# Fitting an antibody Fv to the toxin RelE

The surface in question on RelE, an addiction module toxin from unclassified Candidatus Peregrinibacteria, is formed mainly by the N-terminal segment and the helices that follow it. It mixes aliphatic side chains with lysines and glutamates.

Target sequence: MMQILITRYFLQQAKKLKRKFPHLKEDLIKNLESFVPGNEIHIKKSIFKIRIKSQDLNKGKSGGLRSYVYLYQQKNLIIPICIYFKSEQESITEKVLDFHSKKTLEEIITKIAG

Starting Fv: VH: EVQLVESGGGLIQPGGSLRLSCAASGLTFSDHYMSWVRQAPGKGLEWVSVIYVLGNTYYADSVKGRFTISRDNSKNTLYLQMNSLRAEDTAVYYCARFQYPKDSWGQGTLVTVSS VL: DIQMTQSPSSLSASVGDRVTITCQASQDSIFGINWYQQKPGKAPKLLIYDADKLQTGVPSRFSGSGSGTDFTFTISSLQPEDIATYYCQQDGFYTWTFGQGTRLEIK

Folding the sequences together gives this model.
Amino acid sequence: MMQILITRYFLQQAKKLKRKFPHLKEDLIKNLESFVPGNEIHIKKSIFKIRIKSQDLNKGKSGGLRSYVYLYQQKNLIIPICIYFKSEQESITEKVLDFHSKKTLEEIITKIAG
Amino acid sequence: EVQLVESGGGLIQPGGSLRLSCAASGLTFSDHYMSWVRQAPGKGLEWVSVIYVLGNTYYADSVKGRFTISRDNSKNTLYLQMNSLRAEDTAVYYCARFQYPKDSWGQGTLVTVSS
Amino acid sequence: DIQMTQSPSSLSASVGDRVTITCQASQDSIFGINWYQQKPGKAPKLLIYDADKLQTGVPSRFSGSGSGTDFTFTISSLQPEDIATYYCQQDGFYTWTFGQGTRLEIK
Repeated sequence: MMQILITRYFLQQAKKLKRKFPHLKEDLIKNLESFVPGNEIHIKKSIFKIRIKSQDLNKGKSGGLRSYVYLYQQKNLIIPICIYFKSEQESITEKVLDFHSKKTLEEIITKIAG
Repeated sequence: EVQLVESGGGLIQPGGSLRLSCAASGLTFSDHYMSWVRQAPGKGLEWVSVIYVLGNTYYADSVKGRFTISRDNSKNTLYLQMNSLRAEDTAVYYCARFQYPKDSWGQGTLVTVSS
Repeated sequence: DIQMTQSPSSLSASVGDRVTITCQASQDSIFGINWYQQKPGKAPKLLIYDADKLQTGVPSRFSGSGSGTDFTFTISSLQPEDIATYYCQQDGFYTWTFGQGTRLEIK
């Protein structure tokens, strides 16, 4: 029953992956809809790391798409913060995650306050 | 071969309610998000609503609060509950599946809202 | 405020002519745009997806180009069966927006 709030900031990150992942939109929605806090990797506070299962990946290849999501539990919202392809980037640093979180928060405040 | 068949259209007075159905075949219905698109007589296409695989729903601003999209995966059926109908809701309503490549539309069902 | 603006709204051309229809999005079309053909009394038919990809079974005289906010649809040599209304459509993440349409007629 969680609602998904997608920011324009997140969508611009997803755009960079679209050529490699033609089915990215479908895969994102399916995996975000399946979010259950107890089944995901908790990073800190209300931020979780999830796998995005991609139908565009070849069998036997390691890696995949990863996304960090913010859980705004009072409004039953999940809000993707960033997305990346693990084969190009093993992980992101806390500094990079904090930057993405700030940009996401700036956009959310505008939408939620409005 | 995917087939989508709409039904439930008809003549209704302003303020009335109507439920549209879309019977789907030739696909694993539960794996796909589904949409409604409408077209007023002599006018262009207007997206109305989408329902995603696990039940998240989104609406055009023009129908928010009045229309409710739903699905019954056991019946391979998409629904549109239309309440508080207005004259500007008069249109042919299409059931559609948007996917790469986008290849599935029904033939539409006419809804006429008139005094 | 997501809008798709098509130009022209109507067009008259002769068989064999090159026909060009443009579409401008009010915001970057992150997941691209599609082009549909609709004949009277029929459901829309997808011709071009993701700006420049031809749908299976669509004649090669149809093509698309563009990126960002500016897109072009072209019929290289107009045929009599191409009389229709053409729509661009933005594939948003949660919403879809259609252009107003371009009615194409034969002189």

Every structure and outcome described here comes from computation, and none has been measured. Binder residues carry the prefix VH or VL, and residues without a prefix belong to RelE. Numbering is sequential along each chain. Each step modifies the template, the best design so far, and is judged against it.

## Step 1: VL F31E/D50Q

An aromatic in CDR-L1 becomes an acid, and an acid in CDR-L2 becomes an amide. The starting Fv has no reliable placement on RelE, so neither old residue has assignable contacts. The pair is predicted to impair binding and is dropped. The variant's placement is also uncertain, leaving no structural explanation.

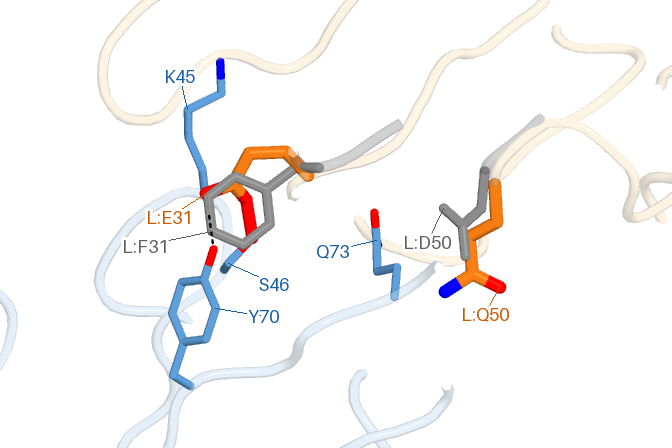
VL F31E/D50Q near K45, S46, Y70 and Q73, with the old binder overlaid on the new pose, old side chains in gray, new ones in orange and target residues in blue. These views use one predicted model apiece and draw its polar contacts as dashes; only those that persist from model to model count as bonds in the text.

## Step 2: VH L54D

A CDR-H2 leucine, again without known partners, gives way to a charged residue of similar size. This is expected to reduce affinity, and the leucine stays. Aspartate is costlier to bury, but the complex is too poorly defined to say whether that matters here.

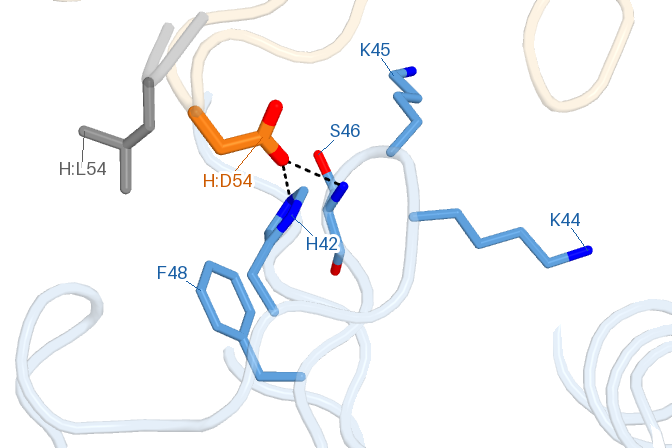
VH L54D near H42, K44, K45 and F48, with the old binder overlaid on the new pose.

## Step 3: VH Y100R

Arginine replaces a CDR-H3 tyrosine whose contacts are likewise undefined. The variant is predicted to bind more tightly and becomes the template. The Fv now takes up a definite position, yet VH R100 only grazes H23. So small a contact does not explain the gain, which may arise indirectly through the shape of the loop.

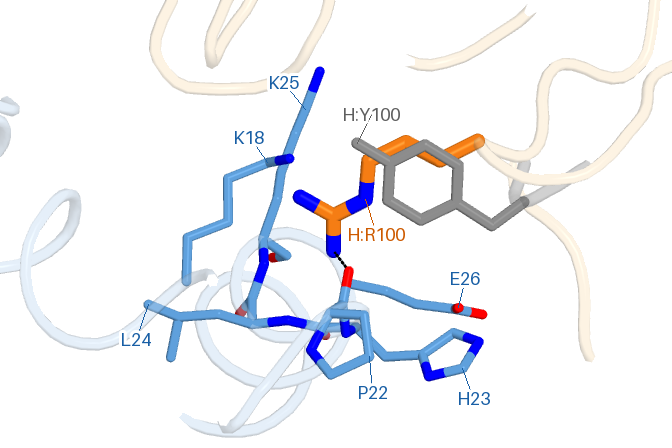
VH Y100R beside P22, H23, K25 and E26.

## Step 4: VL F93L/W96Y

Both CDR-L3 side chains shrink. VL F93 rests against I6, K25, L28 and I29, while VL W96 just reaches K25. Weaker binding is predicted, so neither substitution is kept. The Fv can no longer be placed reliably, perhaps because the loop fits this largely hydrophobic patch less well, though either change could be responsible.

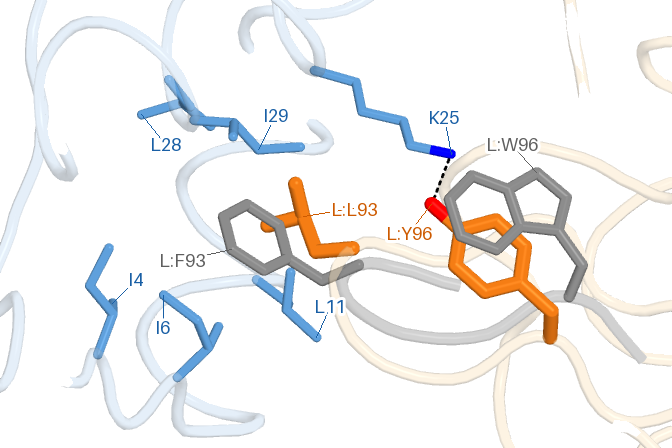
VL F93L/W96Y with I6, K25, L28 and I29.

## Step 5: VH N56S and VL F93I

VH N56 lies against M1 and E33, hydrogen bonds to the M2 backbone and bonds to E33 through its own backbone. VL F93 occupies the patch just described. Together the substitutions are expected to enhance affinity, and both enter the template.

VH S56 gives up M1 and M2 but adds a side-chain hydrogen bond to E33. VL I93 retains I6, K25 and I29. CDR-L1 also engages further: VL Q27 meets R8, and the backbones of VL D28 and VL I30 bond to R8 and K18, respectively. The smaller residues may let the Fv seat better, but their contributions cannot be separated.

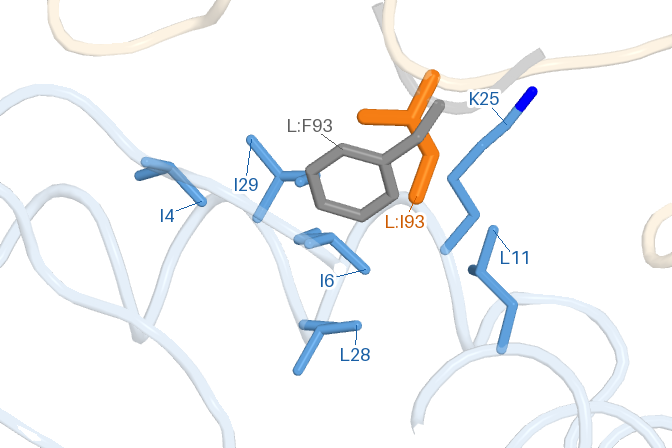
VL F93I among I4, I6, L11, K25, L28 and I29.

## Step 6: VL Y94F

VL Y94 covers L5 and I6, and the hydroxyl being removed bonds to the I6 backbone. Predicted binding is essentially unchanged, and the template keeps tyrosine. The phenylalanine contacts I4 and I6, suggesting that the hydrogen bond is worth little or that the new packing offsets its loss.

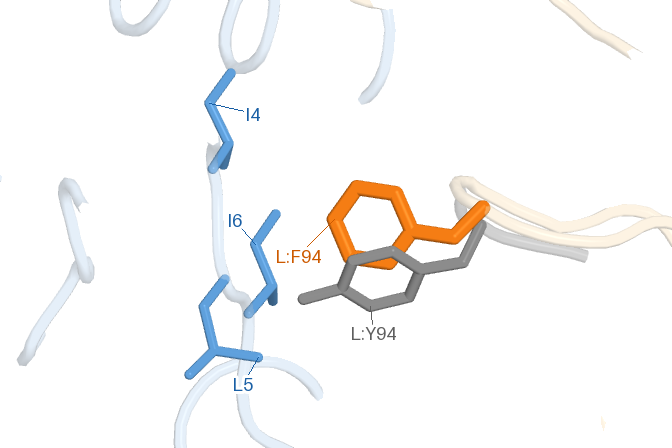
VL Y94F alongside I4, L5 and I6.

## Step 7: VH Y58I/F98Y/R100S and VL D91L

VH Y58 hydrogen bonds to the I4 backbone, and VL D91 forms a salt bridge with K25. VH R100 brushes H23, and VH F98 has no persistent partner. This set is predicted to impair binding severely and is discarded. No dependable complex emerges. Replacing two polar anchors with aliphatic groups is a plausible cause, although the CDR-H3 changes may contribute.

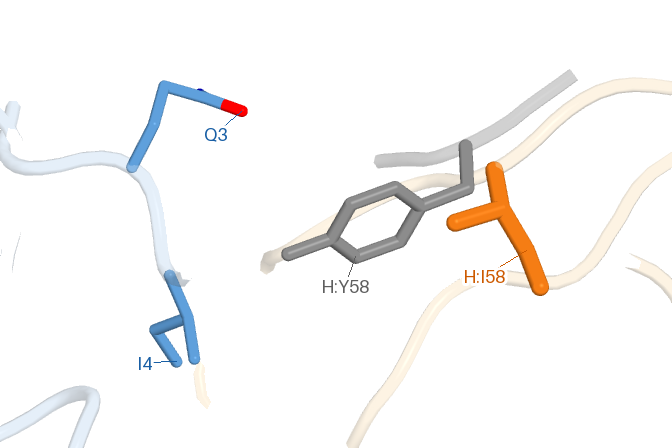
VH Y58I near Q3 and I4, with the variant overlaid on the template's pose.

## Step 8: VH Y33F

This removes the hydroxyl from a CDR-H1 tyrosine lying against E26. Affinity is expected to fall sharply, so the template stands. The ring still meets E26, but VL Q27 loses its hold on R8 and the salt bridge from VL D91 to K25 breaks. Losses on the other chain suggest that, in this background, the whole Fv shifts.

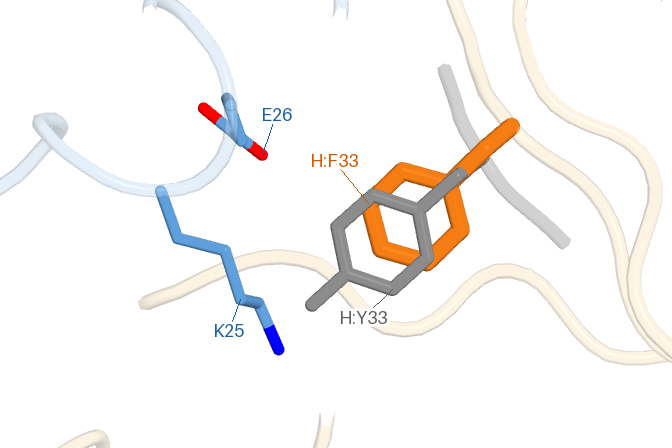
VH Y33F next to K25 and E26.

## Step 9: VL I93S

A small polar residue replaces the isoleucine nestled among I6, K25 and I29. The variant is predicted to bind much more weakly and is set aside. VL S93 makes only a backbone hydrogen bond to K25, and VL Y94 loses its bond to I6. The patch probably needs nonpolar bulk that serine cannot supply.

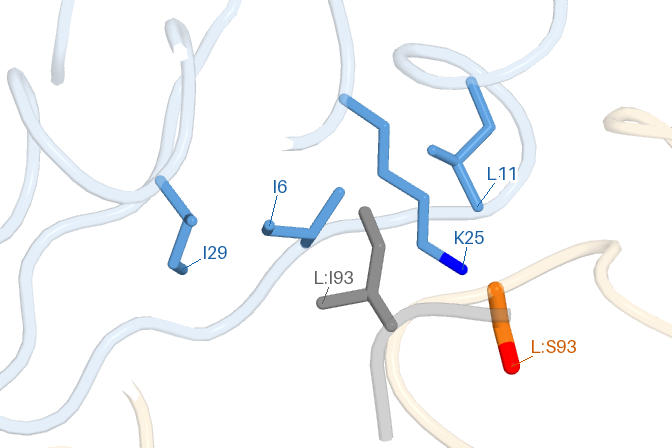
VL I93S with I6, L11, K25 and I29.

## Step 10: VH S56T

VH S56 sits against E33 and bonds to it through both backbone and hydroxyl. Adding a methyl group leaves expected affinity about the same, and serine remains. Threonine reproduces each contact, so the shared hydroxyl appears to be the useful part of the side chain.

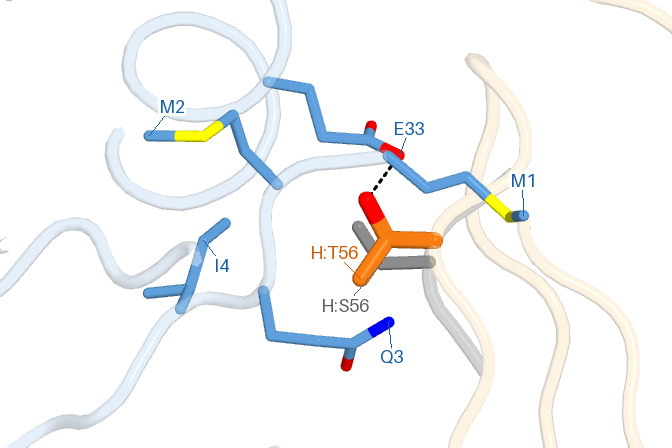
VH S56T near E33 and the segment from M1 to I4.

## Step 11: VH G55N

The neighboring glycine, whose backbone also bonds to E33, acquires a side chain. This is predicted to impair binding and is not carried forward. VH N55 hardly reaches E33, and the links from VL D28 to R8 and VL D91 to K25 disappear. Glycine's conformational freedom may be what lets this turn face the carboxylate.

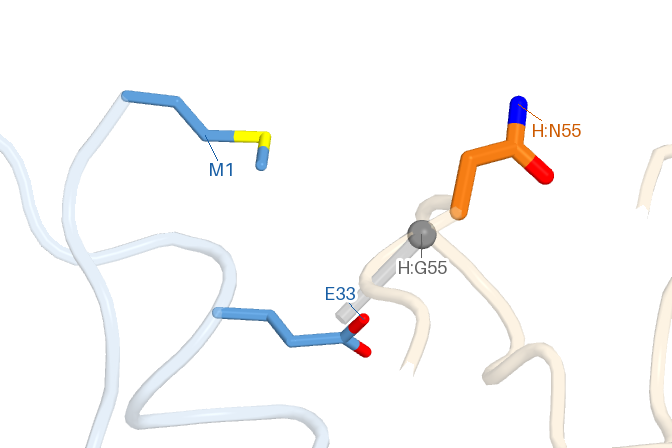
VH G55N with M1 and E33.

## Step 12: VL D28Q

VL D28 forms a salt bridge with K15 and a backbone hydrogen bond to R8. The longer, neutral glutamine is expected to reduce affinity greatly, and aspartate is retained. The variant has no well-defined position on RelE, which suggests that the charge pair helps locate CDR-L1.

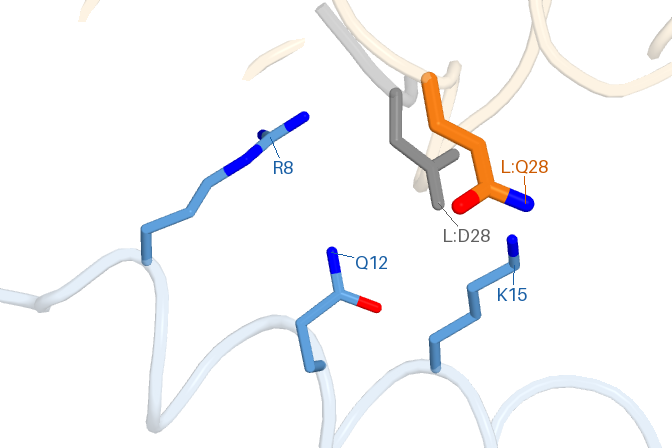
VL D28Q near R8, Q12 and K15.

## Step 13: VH V53T/L54K and VL I30V/Y94R

VH V53 skims E33, while VH L54 contacts E33 and S34 and makes a backbone bond to E33. VL I30 rests on L11 and K15, with a backbone bond to K18. VL Y94 covers L5 and I6 and bonds to the I6 backbone. The combination is predicted to improve binding, and all four join the template.

VH T53 now bonds to E33 through both backbone and hydroxyl, and VH K54 keeps E33 but releases S34. VL V30 preserves the packing without the K18 bond. VL R94 lies along L5 and bonds to the I4 backbone. Elsewhere, VH Y58 gains Q3 and VL D28 loses its bond to R8. Fuller coordination of E33 is an attractive explanation, but no substitution is tested alone.

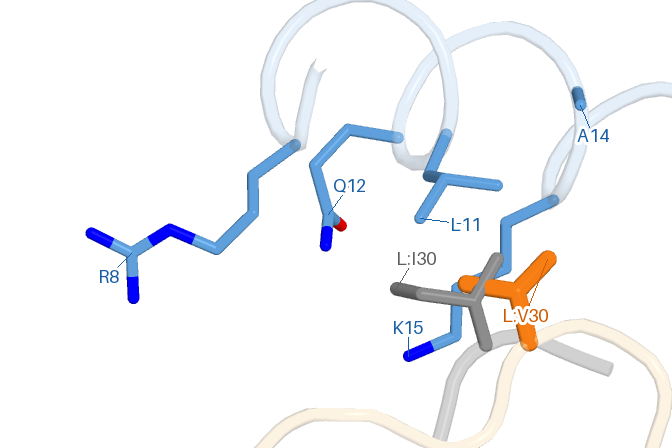
VL I30V beside L11, A14 and K15.

## Step 14: VH K102F

This CDR-H3 lysine makes no lasting contact with RelE. With phenylalanine, the Fv is predicted to bind more weakly, so lysine stays. The new ring finds no partner either, although VH Y33 gains I29, VH S56 gains M1 and the VL V30 backbone bonds to K18. These contacts do not account for the decline.

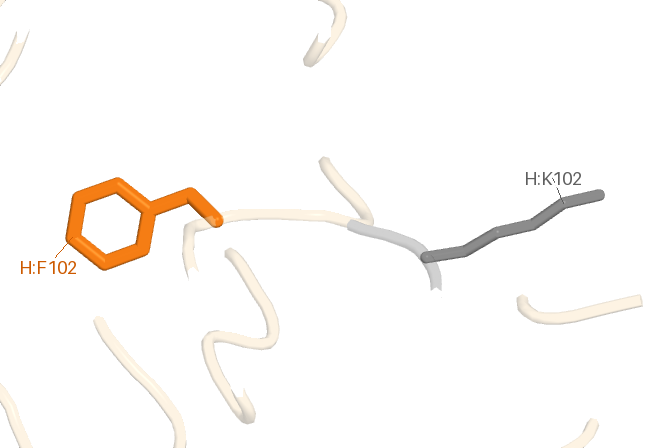
VH K102F with the old binder overlaid on the new pose and no target residue near enough to draw.

## Step 15: VH Y33H and VL D28N

VH Y33 now touches E26 only lightly, while VL D28 still pairs with K15. A large loss of affinity is expected, and the template is unchanged. The variant cannot be placed with confidence. Asparagine keeps aspartate's size but, like glutamine, lacks its charge, which again points to the salt bridge, though the histidine may share the blame.

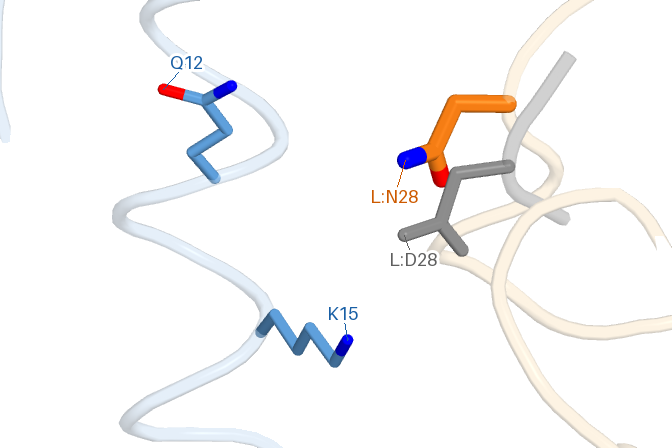
VL D28N near Q12 and K15.

## Step 16: VH Y33F

The substitution from step 8 returns, on a template where the tyrosine makes only glancing contact with E26. Here it is predicted to improve binding, and it is adopted. VH F33 packs against E26, I29 and K30, while VH S56 gains M1 and both VL I93 and VL R94 gain I4. The two backgrounds differ only by the substitutions of step 13, which presumably allow the less polar ring to settle against the helix.

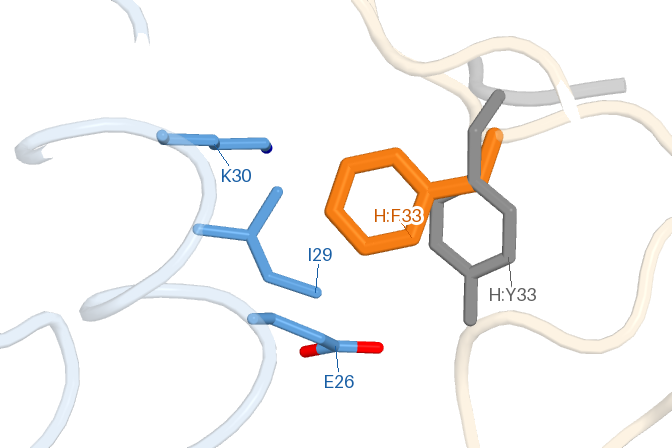
VH Y33F next to E26, I29 and K30.

## Step 17: VH S56G and VL D50E/D91N/I93V

VH S56 contacts M1 and bonds to E33. VL D50 and VL D91 form salt bridges with K18 and K25, respectively, and VL I93 touches I4, I6, K25 and I29. The set is expected to reduce affinity and is not kept.

VH G56 retains only the backbone bond, VL E50 merely brushes P22, VL N91 holds K25 through hydrogen bonds, and VL V93 loses K25. VH R100 gains a bond to the P22 backbone, but VL D28 parts from K15 and VL R94 stops packing against I4. The lost salt bridges probably matter, although no single substitution can be blamed.

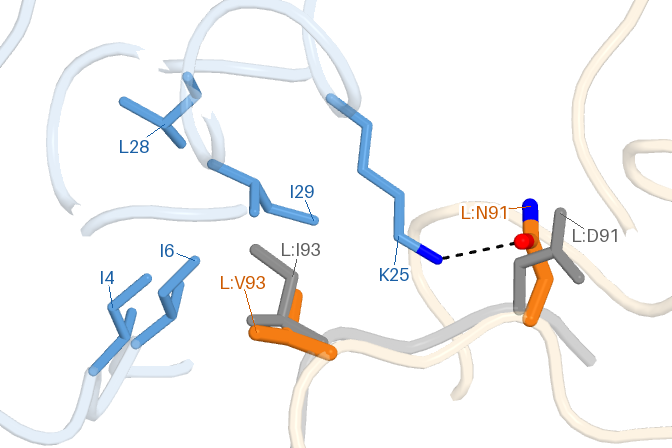
VL D91N/I93V with I4, I6, K25 and I29.

## Step 18: VH H32N

Asparagine replaces a CDR-H1 histidine that has no stable contact with RelE. Binding is predicted to stay much the same, and histidine is retained. VH N32 is equally uninvolved. VL D91 gains a backbone bond to K25 while VL I93 and VL R94 lose their packing against I4, changes that may roughly cancel.

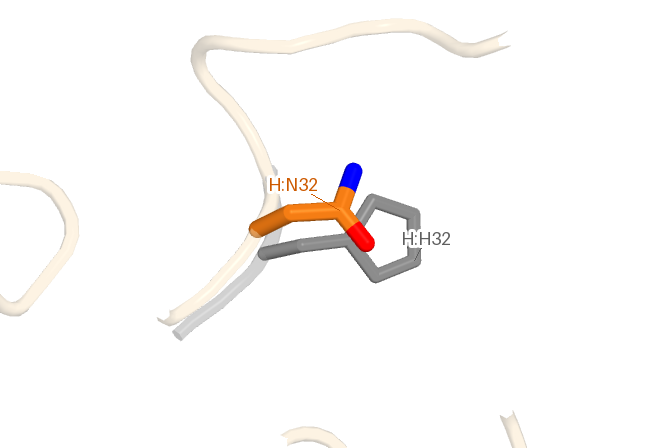
VH H32N, with no target residue near enough to draw.

## The resulting Fv: VH Y33F/V53T/L54K/N56S/Y100R and VL I30V/F93I/Y94R

The best design is the template from step 16. It is predicted to bind far more tightly than the starting Fv, and its interface is modelled with confidence.

Final Fv: VH: EVQLVESGGGLIQPGGSLRLSCAASGLTFSDHFMSWVRQAPGKGLEWVSVIYTKGSTYYADSVKGRFTISRDNSKNTLYLQMNSLRAEDTAVYYCARFQRPKDSWGQGTLVTVSS VL: DIQMTQSPSSLSASVGDRVTITCQASQDSVFGINWYQQKPGKAPKLLIYDADKLQTGVPSRFSGSGSGTDFTFTISSLQPEDIATYYCQQDGIRTWTFGQGTRLEIK

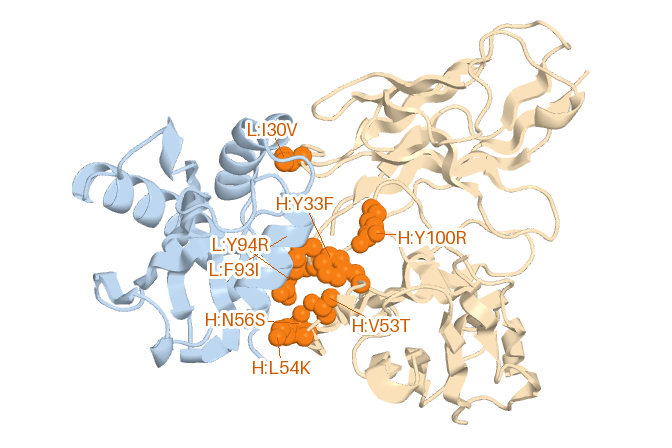
The whole final complex, with RelE in pale blue, the Fv in pale orange and side chains that differ from the start as orange spheres.

## What RelE wants from a binder

The predictions favor short acidic side chains facing the helical lysines: VL D28 for K15, VL D50 for K18 and VL D91 for K25. Only the first is tested by itself, but every variant that alters one of them fares worse.

Beside these charges they favor hydrophobic cover, with VL I93 over I4, I6 and I29, and VL V30 and VL F31 over L11 and A14. VH F33 extends the packing to E26, I29 and K30, but helps only in the background containing the step 13 substitutions.

E33 is best met by the backbone of VH 53 to 56, with small hydroxyl residues at both ends and glycine at VH 55. VH Y58 and VL R94 hydrogen bond to the I4 backbone, though VL 94 accepts quite different side chains. VH R100 is worth keeping even though contacts do not explain its benefit.

The models argue against neutralizing the aspartates, putting a small polar residue at VL 93, replacing VH G55 with asparagine, or assuming that a residue without target contacts, such as VH K102, is free to change.